# Editing a nanobody against an anti-sigma factor antagonist

A lone tryptophan marked the largely helical site on the target, an anti-sigma factor antagonist from Alteromonadaceae. The binder was a nanobody (VHH) with three binding loops, CDR1 to CDR3. Nothing was measured: every structure and outcome here came from computational prediction.

Target sequence: MKISTQALPQNELLISIEGEFDALGCQSTKNEWDAISTQDNQLDIVLDLSATTFLDSSGVGAIVFLFKRIRAKRGSMKICGANGQPLELLDLLRVHRAIPITSSLHH

Starting nanobody: QVQLVETGGGLVQTGGSLRLSCKASGRTFIIDELGWFRQAPGKERDFVAKIFVVFGDTTYADSVKGRFTISRDNASNMVYLLMNNLKPEDTAVYYCAADGFSSPSESLGDDADYWGQGTQVTVSS

This is the structural model for those sequences.
């Protein structure tokens, strides 16, 4: 699992997840999740799952962890590009009720 | 659905220790936070401690910091509250609580998705 970040205009942060977003992936990237979630600035997060090939409940837990931390700082979060099995799991767990899910990075 | 069952309550002297246990069963894979609340007679239910499932990050109420430790065993779906240096003001019914992914609130609170039945802790002077 690879996590990468890119600053976008208007204080948005693009976070991209490549590969298997699972318990092992979450464990190996905990420091990156902590660094993003402890920023002092109000942030608007775009989580890009277009290159995510697998998602489990640990991966969903990491998404929710970040969402709660960002919202506590008056930021926002949305998910884009999820497809296949990751999108099916997000729909099953009804994540869209709290975190907007779109088909692409375009708004 | 998730069921939560607390055990380990009892009577203990001031300065003593007690460990509470919470067994989660059912669709436990949807749980993102678990924690402990307590309600003393005639008072509102108060937050004690919580733990995030995926990263194990913990948060404590100020009144219990340094005395209480929350921990989780992922393999057994058990959450523990180790209570040291107990005081008479810790006397309460202790409730295990959990939130799932479908209710991503800012924090685990009185609107938690799942609750146990409670276990009595009594600290004698």
């Amino acid at each position: 699992m690879k996590i990468s970040t890119q600053a976008l205009p208007q204080n948005e942060l693009l976070i991209s997840i490549e590969g298997e977003f699972d318990a092992l992936g979450c464990q190996s990237t905990k420091n990156e999740w902590d660094a993003i979630s402890t920023q002092d600035n109000q942030l608007d997060i775009v989580l890009d799952l277009s290159a995510t090939t697998f998602l489990d409940s640990s991966g969903v837990g990491a998404i929710v962890f970040l969402f709660k931390r960002i919202r506590a700082k008056r930021g926002s979060m949305k998910i884009c590009g999820a497809n296949g099995q990751p999108l099916e799991l997000l729909d099953l767990l009804r994540v869209h009720r709290a975190i907007p899910i779109t088909s692409s990075l375009h708004h | 659905q998730v069921q939560l069952v607390e055990t380990g309550g009892g009577l203990v002297q001031t300065g003593g220790s007690l460990r509470l246990s919470c067994k989660a069963s059912g669709r436990t894979f949807i749980i993102d936070e678990l924690g402990w609340f307590r309600q003393a007679p005639g008072k509102e239910r108060d937050f004690v401690a919580k733990i995030f499932v995926v990263f194990g990050d913990t948060t404590y109420a100020d009144s219990v910091k340094g005395r209480f430790t929350i921990s989780r065993d992922n393999a057994s779906n058990m959450v523990y509250l180790l209570m040291n240096n107990l005081k008479p003001e810790d006397t309460a019914v202790y409730y295990c609580a959990a939130d799932g992914f479908s209710s991503p609130s800012e924090s685990l609170g009185d609107d938690a998705d799942y609750w146990g039945q409670g276990t009595q802790v009594t600290v004698s002077s």

Residues were numbered sequentially along each chain, without an antibody numbering scheme. All edits were in the binder, and each mutant was compared with the working design, meaning the best design up to that point.

## 1. Phe55Leu

Summary for Phe55Leu: a predicted setback. In CDR2, Phe55 had rested against target Cys26, Lys30, Trp33, Ala62 and Phe65. With leucine there, the nanobody could not be placed reliably. Leucine kept the hydrophobic character, so this pocket probably also needed the reach or flat face of a ring.

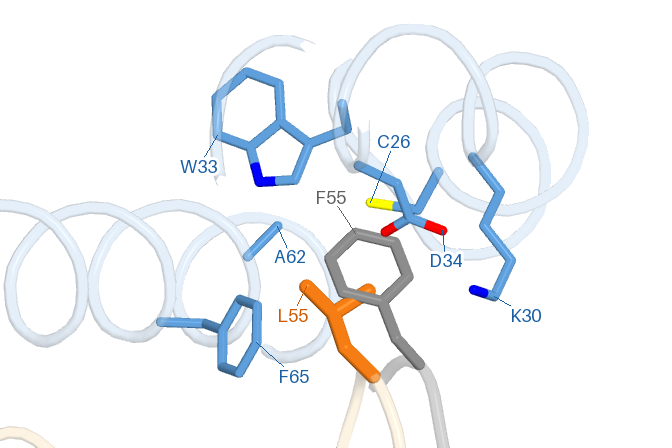
Phe55Leu near target Cys26, Trp33 and Phe65, with the old side chain gray, the new one orange and target residues blue. Here and below, any dashes link polar atoms that lie close in one sampled model; the text goes by what most predictions agree on, which may be fewer bonds.

## 2. Phe29Gln/Phe101Ser

The computed binding call for Phe29Gln/Phe101Ser was a loss. Phe29 in CDR1 had only grazed target Ser57 and Leu93, whereas Phe101 in CDR3 had covered target Ser57, Val60, Gly61 and Leu93. Replacing both rings with polar groups left the pose uncertain. Losing the better-packed Phe101 seemed the likelier cause, though the edits were not separated.

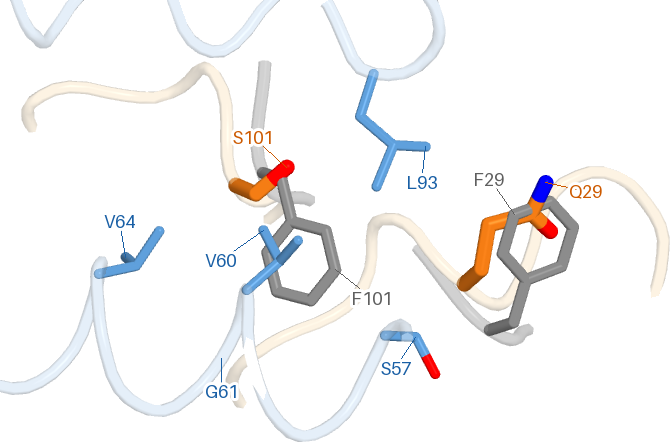
Phe29Gln and Phe101Ser beside target Ser57, Val60, Gly61 and Leu93.

## 3. Phe55Glu/Glu106Tyr

Phe55Glu/Glu106Tyr was predicted to bind the target less well than the working design. No dependable complex emerged. Glu106 in CDR3 had only skimmed target Lys68 and Arg71, while Phe55 had occupied the pocket beside target Trp33. Burying a carboxylate in that mostly nonpolar pocket was a plausible penalty.

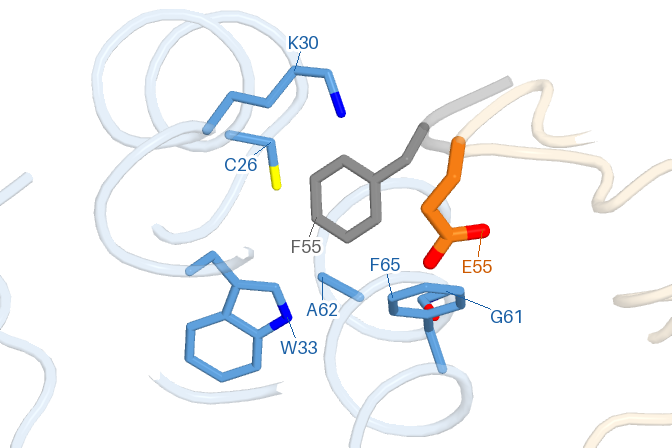
Phe55Glu among target Cys26, Lys30, Trp33, Ala62 and Phe65.

## 4. Phe52Tyr

Summary for Phe52Tyr: a neutral change in the prediction. Phe52 in CDR2 had leaned on target Phe65 and Lys68. Tyrosine held no consistent contact, but binder Phe101 picked up target Val64, perhaps offsetting the loss. The edit was not kept.

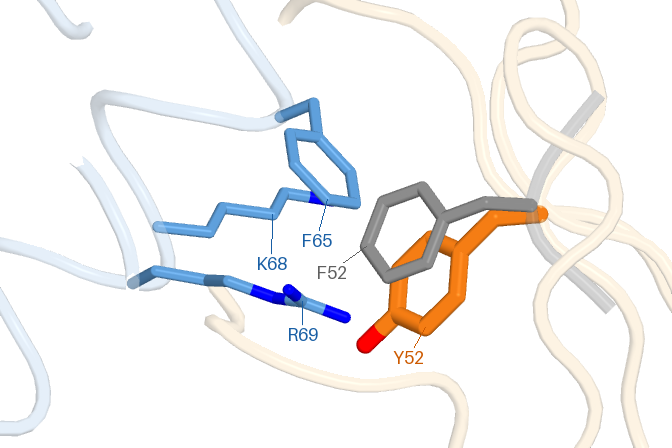
Phe52Tyr beside target Phe65, Lys68 and Arg69.

## 5. Glu33Gln/Asp57Gly

For Glu33Gln/Asp57Gly, the modelled binding call was a loss. Glu33 in CDR1 had formed a salt bridge with target Lys68, and Asp57 in CDR2 another with target Arg69. With both charges gone, the placement became unreliable. Those pairings may have outweighed any relief from removing the like-charge approach of binder Asp57 to target Asp34.

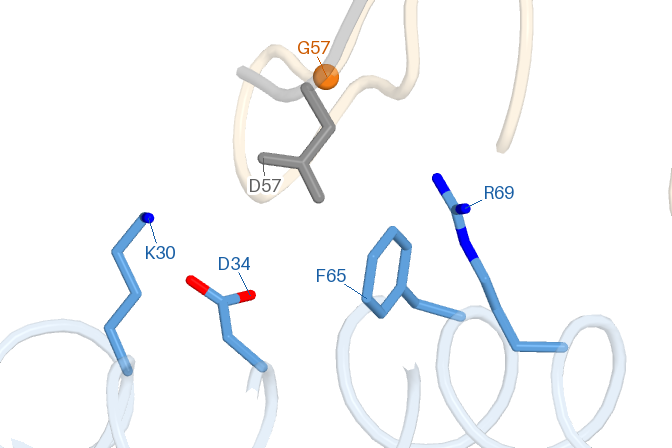
Asp57Gly near target Lys30, Asp34, Phe65 and Arg69.

## 6. Phe101Ser/Ser105Glu

Against the target, Phe101Ser/Ser105Glu was a poorer predicted binder than the working design. Ser105 in CDR3 had scarcely reached target Lys68 and Arg71, and an acid might have suited these basic neighbours, yet no convincing pose formed. As in mutant 2, suspicion fell on removing the Phe101 ring from target Val60, Gly61 and Leu93, again without an isolated test.

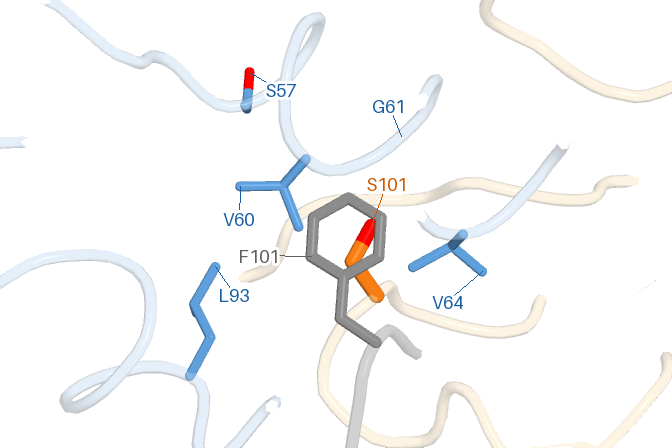
Phe101Ser facing target Val60, Gly61, Val64 and Leu93.

## 7. Asp99Ser/Ser102Gly

Summary for Asp99Ser/Ser102Gly: computed to be neutral. In CDR3, position 99 acquired a faint contact with target Lys68, and position 102 lost one with target Leu93. The nanobody shifted, bringing its Ile30 onto target Ser57 while its Phe101 left target Ser57 and Gly61. The exchanges apparently balanced, and neither edit was carried forward from this mutant.

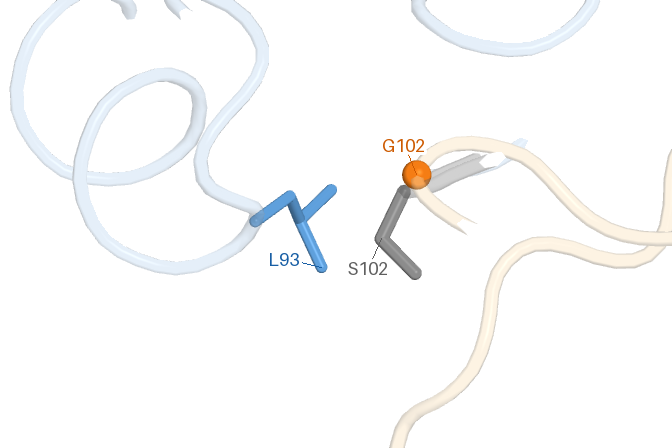
Ser102Gly next to target Leu93.

## 8. Phe29Tyr/Glu33Tyr

The predicted binding call for Phe29Tyr/Glu33Tyr was a loss. These CDR1 edits added a hydroxyl to a ring loosely touching target Ser57 and Leu93, and replaced the acid paired with target Lys68. Lost charge or added bulk could have mattered, but the complex was too uncertain to tell. The starting nanobody remained the working design.

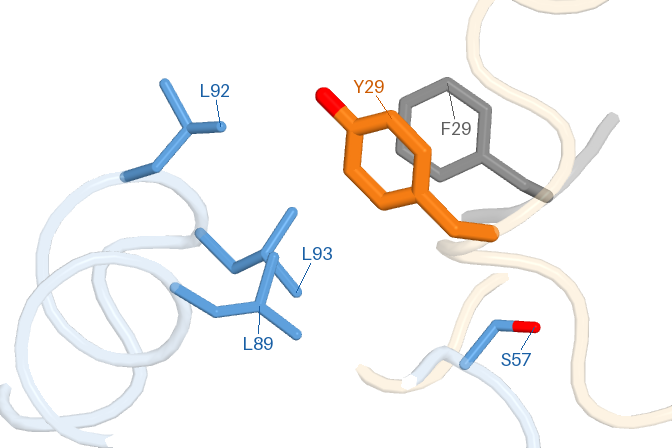
Phe29Tyr near target Ser57, Leu89, Leu92 and Leu93.

## 9. Asp32Tyr/Glu106Lys

Asp32Tyr/Glu106Lys was modelled as a better binder than the working design, and both edits were kept. Asp32 in CDR1 had formed a salt bridge with target Lys68; tyrosine instead lay against that lysine and target Val64. Lys106 replaced glancing contacts with a backbone hydrogen bond to target Lys68.

Binder Glu33 also lost its salt bridge, and binder Phe101 traded target Ser57 for Val64. Packing and hydrogen bonding around the target lysine thus seemed able to replace charge pairing, although neither edit could be credited alone.

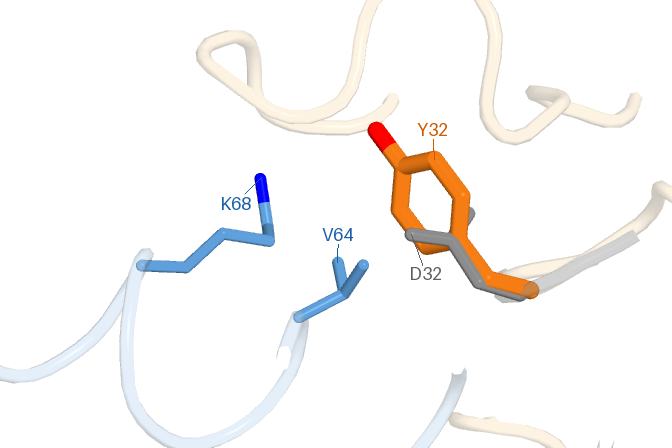
Asp32Tyr beside target Val64 and Lys68.

## 10. Pro104Ile

Summary for Pro104Ile: a large predicted improvement, adopted into the working design. Pro104 in CDR3 had contacted target Val64 and Ala98. Isoleucine retained both, reached target Ile99 and made a backbone hydrogen bond to target Lys68, which also gained a hydrogen bond from binder Tyr32. The branched side chain probably filled this hydrophobic patch better, and removing the proline ring may have let the backbone settle more favorably.

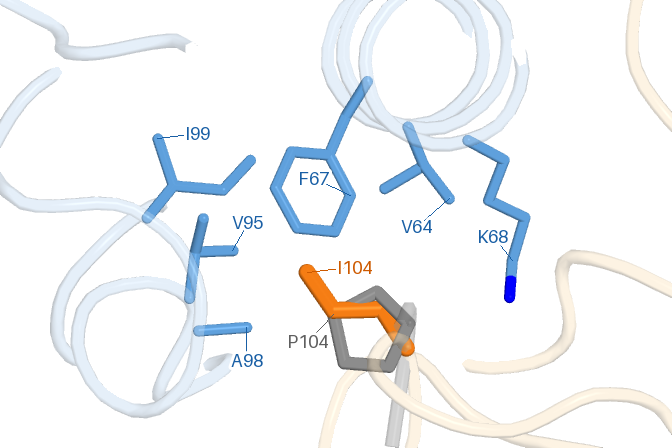
Pro104Ile among target Val64, Phe67, Lys68, Ala98 and Ile99.

## 11. Phe55Tyr/Ser102Gly

The computed binding call for Phe55Tyr/Ser102Gly was a gain, and both edits went forward. Tyr55 preserved the ring's packing with target Cys26, Lys30, Trp33, Ala62 and Phe65 while adding a hydrogen bond to target Thr29. Gly102 brushed target Leu93, as serine had, and now Arg97 too. The new hydroxyl offered the clearest explanation, though added loop flexibility from glycine could have contributed.

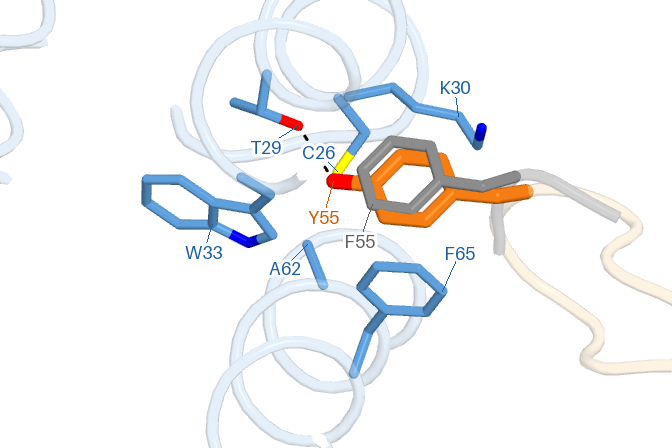
Phe55Tyr among target Cys26, Thr29, Trp33 and Phe65.

## 12. Asp57Thr/Ile104Arg

Asp57Thr/Ile104Arg was expected to be a far worse binder than the working design. By this stage, binder Asp57 paired with target Lys30 and Arg69 and touched Phe65, while binder Ile104 nestled against target Val64, Phe67, Ala98 and Ile99. The mutant had no trustworthy pose. Either removing the salt bridges or pushing a charge into the hydrophobic patch could have been responsible.

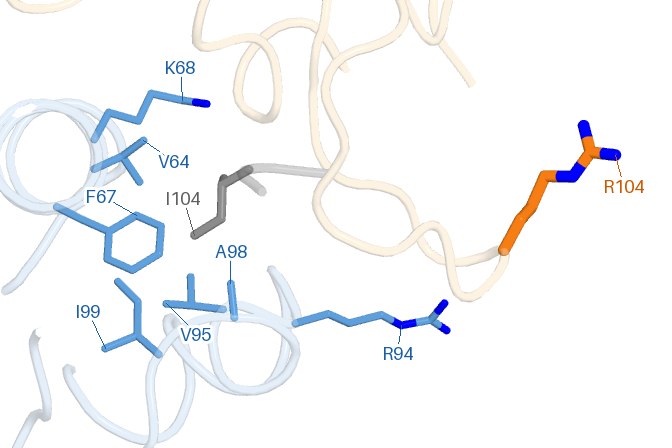
Ile104Arg, laid onto the earlier design's pose, near target Val64, Phe67, Ala98 and Ile99.

## 13. Phe52Tyr

Summary for Phe52Tyr in this newer background: again no clear predicted change. Phe52 had been touching target Val64 and Phe65. Tyrosine packed against target Gly61 and Phe65 and hydrogen-bonded to their backbone, but binder Val54 lost target Ala62. The new bonds may only have repaid the cost of burying a hydroxyl and disturbing nearby packing. Phenylalanine stayed.

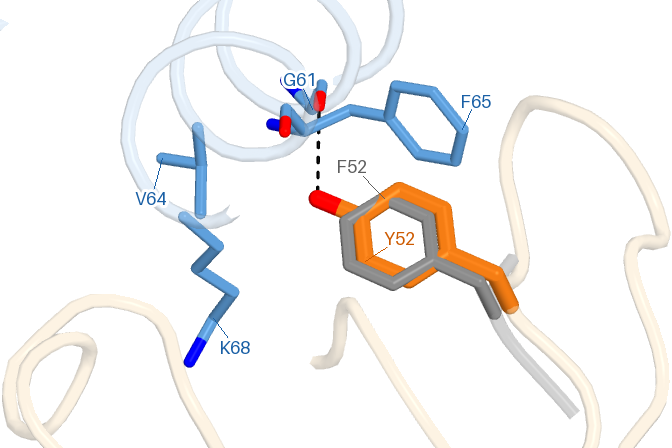
Phe52Tyr beside target Gly61, Val64, Phe65 and Lys68.

## 14. Ile104Glu

For Ile104Glu, the modelled binding call was a large loss. Isoleucine had sat among target Val64, Phe67, Ala98 and Ile99, and this single edit was enough to leave the complex poorly defined. The patch probably could not compensate for stripping water from a carboxylate, even with target Lys68 close by.

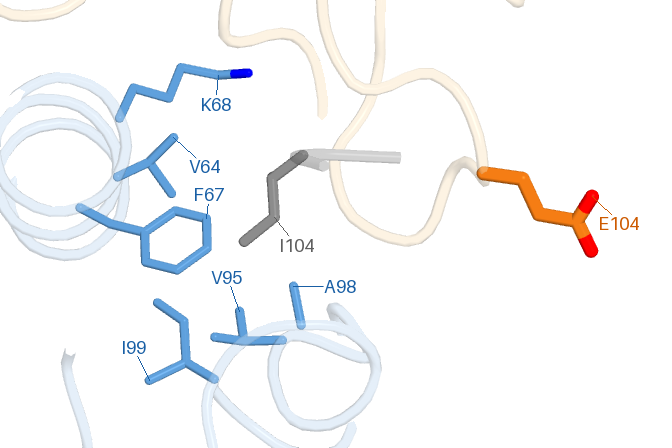
Ile104Glu, superimposed on the earlier design's pose, near target Val64, Phe67, Lys68 and Ile99.

## 15. Tyr55Lys/Asp57Arg

Against the target, Tyr55Lys/Asp57Arg was a much weaker predicted binder than the working design. It removed the ring beside target Trp33 and reversed the charge facing target Lys30 and Arg69. No reliable arrangement resulted, so lost packing and electrostatic repulsion both remained plausible causes.

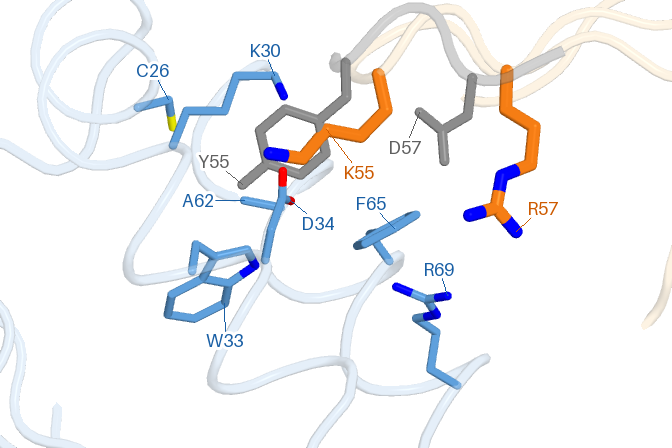
Tyr55Lys and Asp57Arg near target Lys30, Trp33, Asp34, Phe65 and Arg69.

## 16. Tyr55Lys/Ile104Val

Summary for Tyr55Lys/Ile104Val: a major computed setback. Lys55 found no lasting contact in place of tyrosine's packing and hydrogen bond. The shorter Val104 kept target Val64, Phe67 and the backbone bond to Lys68, but no longer reached Ala98 or Ile99.

Elsewhere, binder Phe52 lost target Val64 and Phe65, and binder Val54 lost target Ser58. New packing of binder Phe29 on target Leu92 and binder Ser105 on target Phe67 apparently could not make up for loosening both CDR2 and position 104.

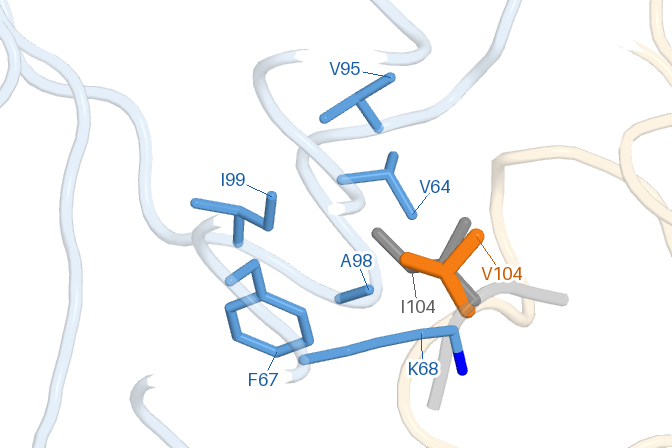
Ile104Val among target Val64, Phe67, Ala98 and Ile99.

## 17. Val54Tyr

The predicted binding call for Val54Tyr was a large loss. Val54 in CDR2 had fitted against target Ser58, Gly61 and Ala62. Tyrosine exchanged Ala62 for Ser57 on the target, and neighbouring binder Tyr55 lost its hydrogen bond to target Thr29. The ring was probably too bulky for such a close approach to the helix.

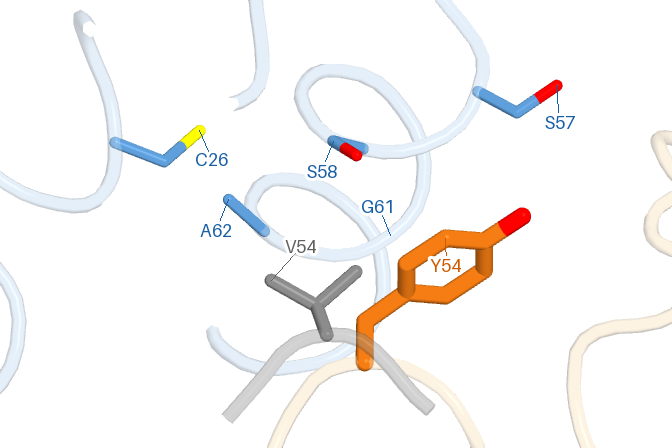
Val54Tyr facing target Ser57, Ser58, Gly61 and Ala62.

## 18. Gly102Tyr/Ile104Phe

Gly102Tyr/Ile104Phe was modelled as a far worse binder than the working design. Tyr102 packed against target Leu93 and Arg94, where glycine had made little contact, and Phe104 added target Val95 to isoleucine's partners. However, the hydrogen bonds from binder Tyr32 to target Lys68 and binder Tyr55 to target Thr29 disappeared. The larger rings may have gained local contact at the expense of the overall fit.

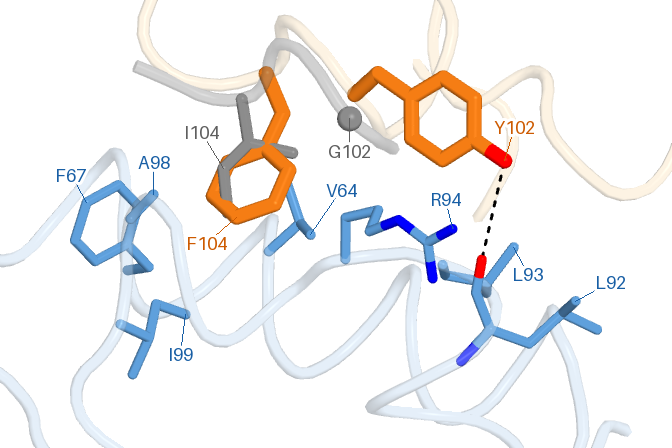
Gly102Tyr and Ile104Phe near target Val64, Phe67, Leu93, Arg94 and Ile99.

## The final design

The best design overall was mutant 11, carrying Asp32Tyr/Phe55Tyr/Ser102Gly/Pro104Ile/Glu106Lys. It was predicted to bind far better than the starting nanobody, and its interface was modelled with confidence.

Final sequence: QVQLVETGGGLVQTGGSLRLSCKASGRTFIIYELGWFRQAPGKERDFVAKIFVVYGDTTYADSVKGRFTISRDNASNMVYLLMNNLKPEDTAVYYCAADGFGSISKSLGDDADYWGQGTQVTVSS

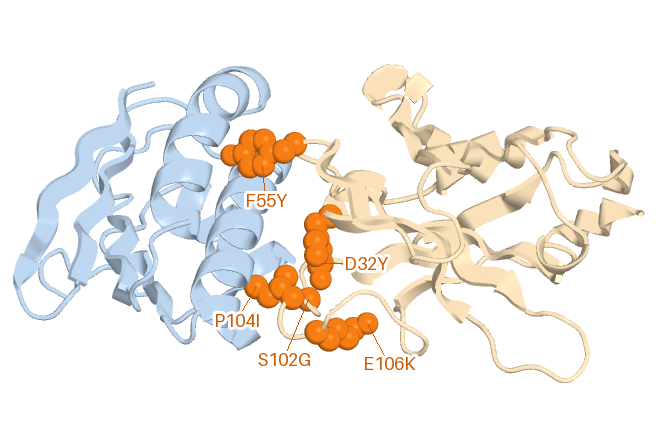
The whole final complex, with the target pale blue, the binder pale orange and side chains that differ from the start as orange spheres.

## What the target wanted from a binder

The predictions favored two anchors. One was an aromatic ring at binder position 55 beside target Trp33, with tyrosine also reaching target Thr29. The other was isoleucine at binder position 104, on the hydrophobic patch of target Val64, Phe67, Ala98 and Ile99; this was the only gain traced to a single edit.

Between the anchors, the favored binder had a compact Val54 against target Gly61 and rings at positions 52 and 101, with phenylalanine and tyrosine comparable at 52. It kept an acidic Asp57 facing target Lys30 and Arg69. It engaged target Lys68 through its Tyr32 and CDR3 backbone hydrogen bonds, without the original salt bridges.

The predictions argued against leucine at binder position 55, a bulky ring at 54 and an acid at 104. Paired edits also cautioned against charge at 55, arginine at 104, serine at 101, loss of the acid at 57, and rings at both 102 and 104. They favored added contacts most clearly when both anchors stayed undisturbed.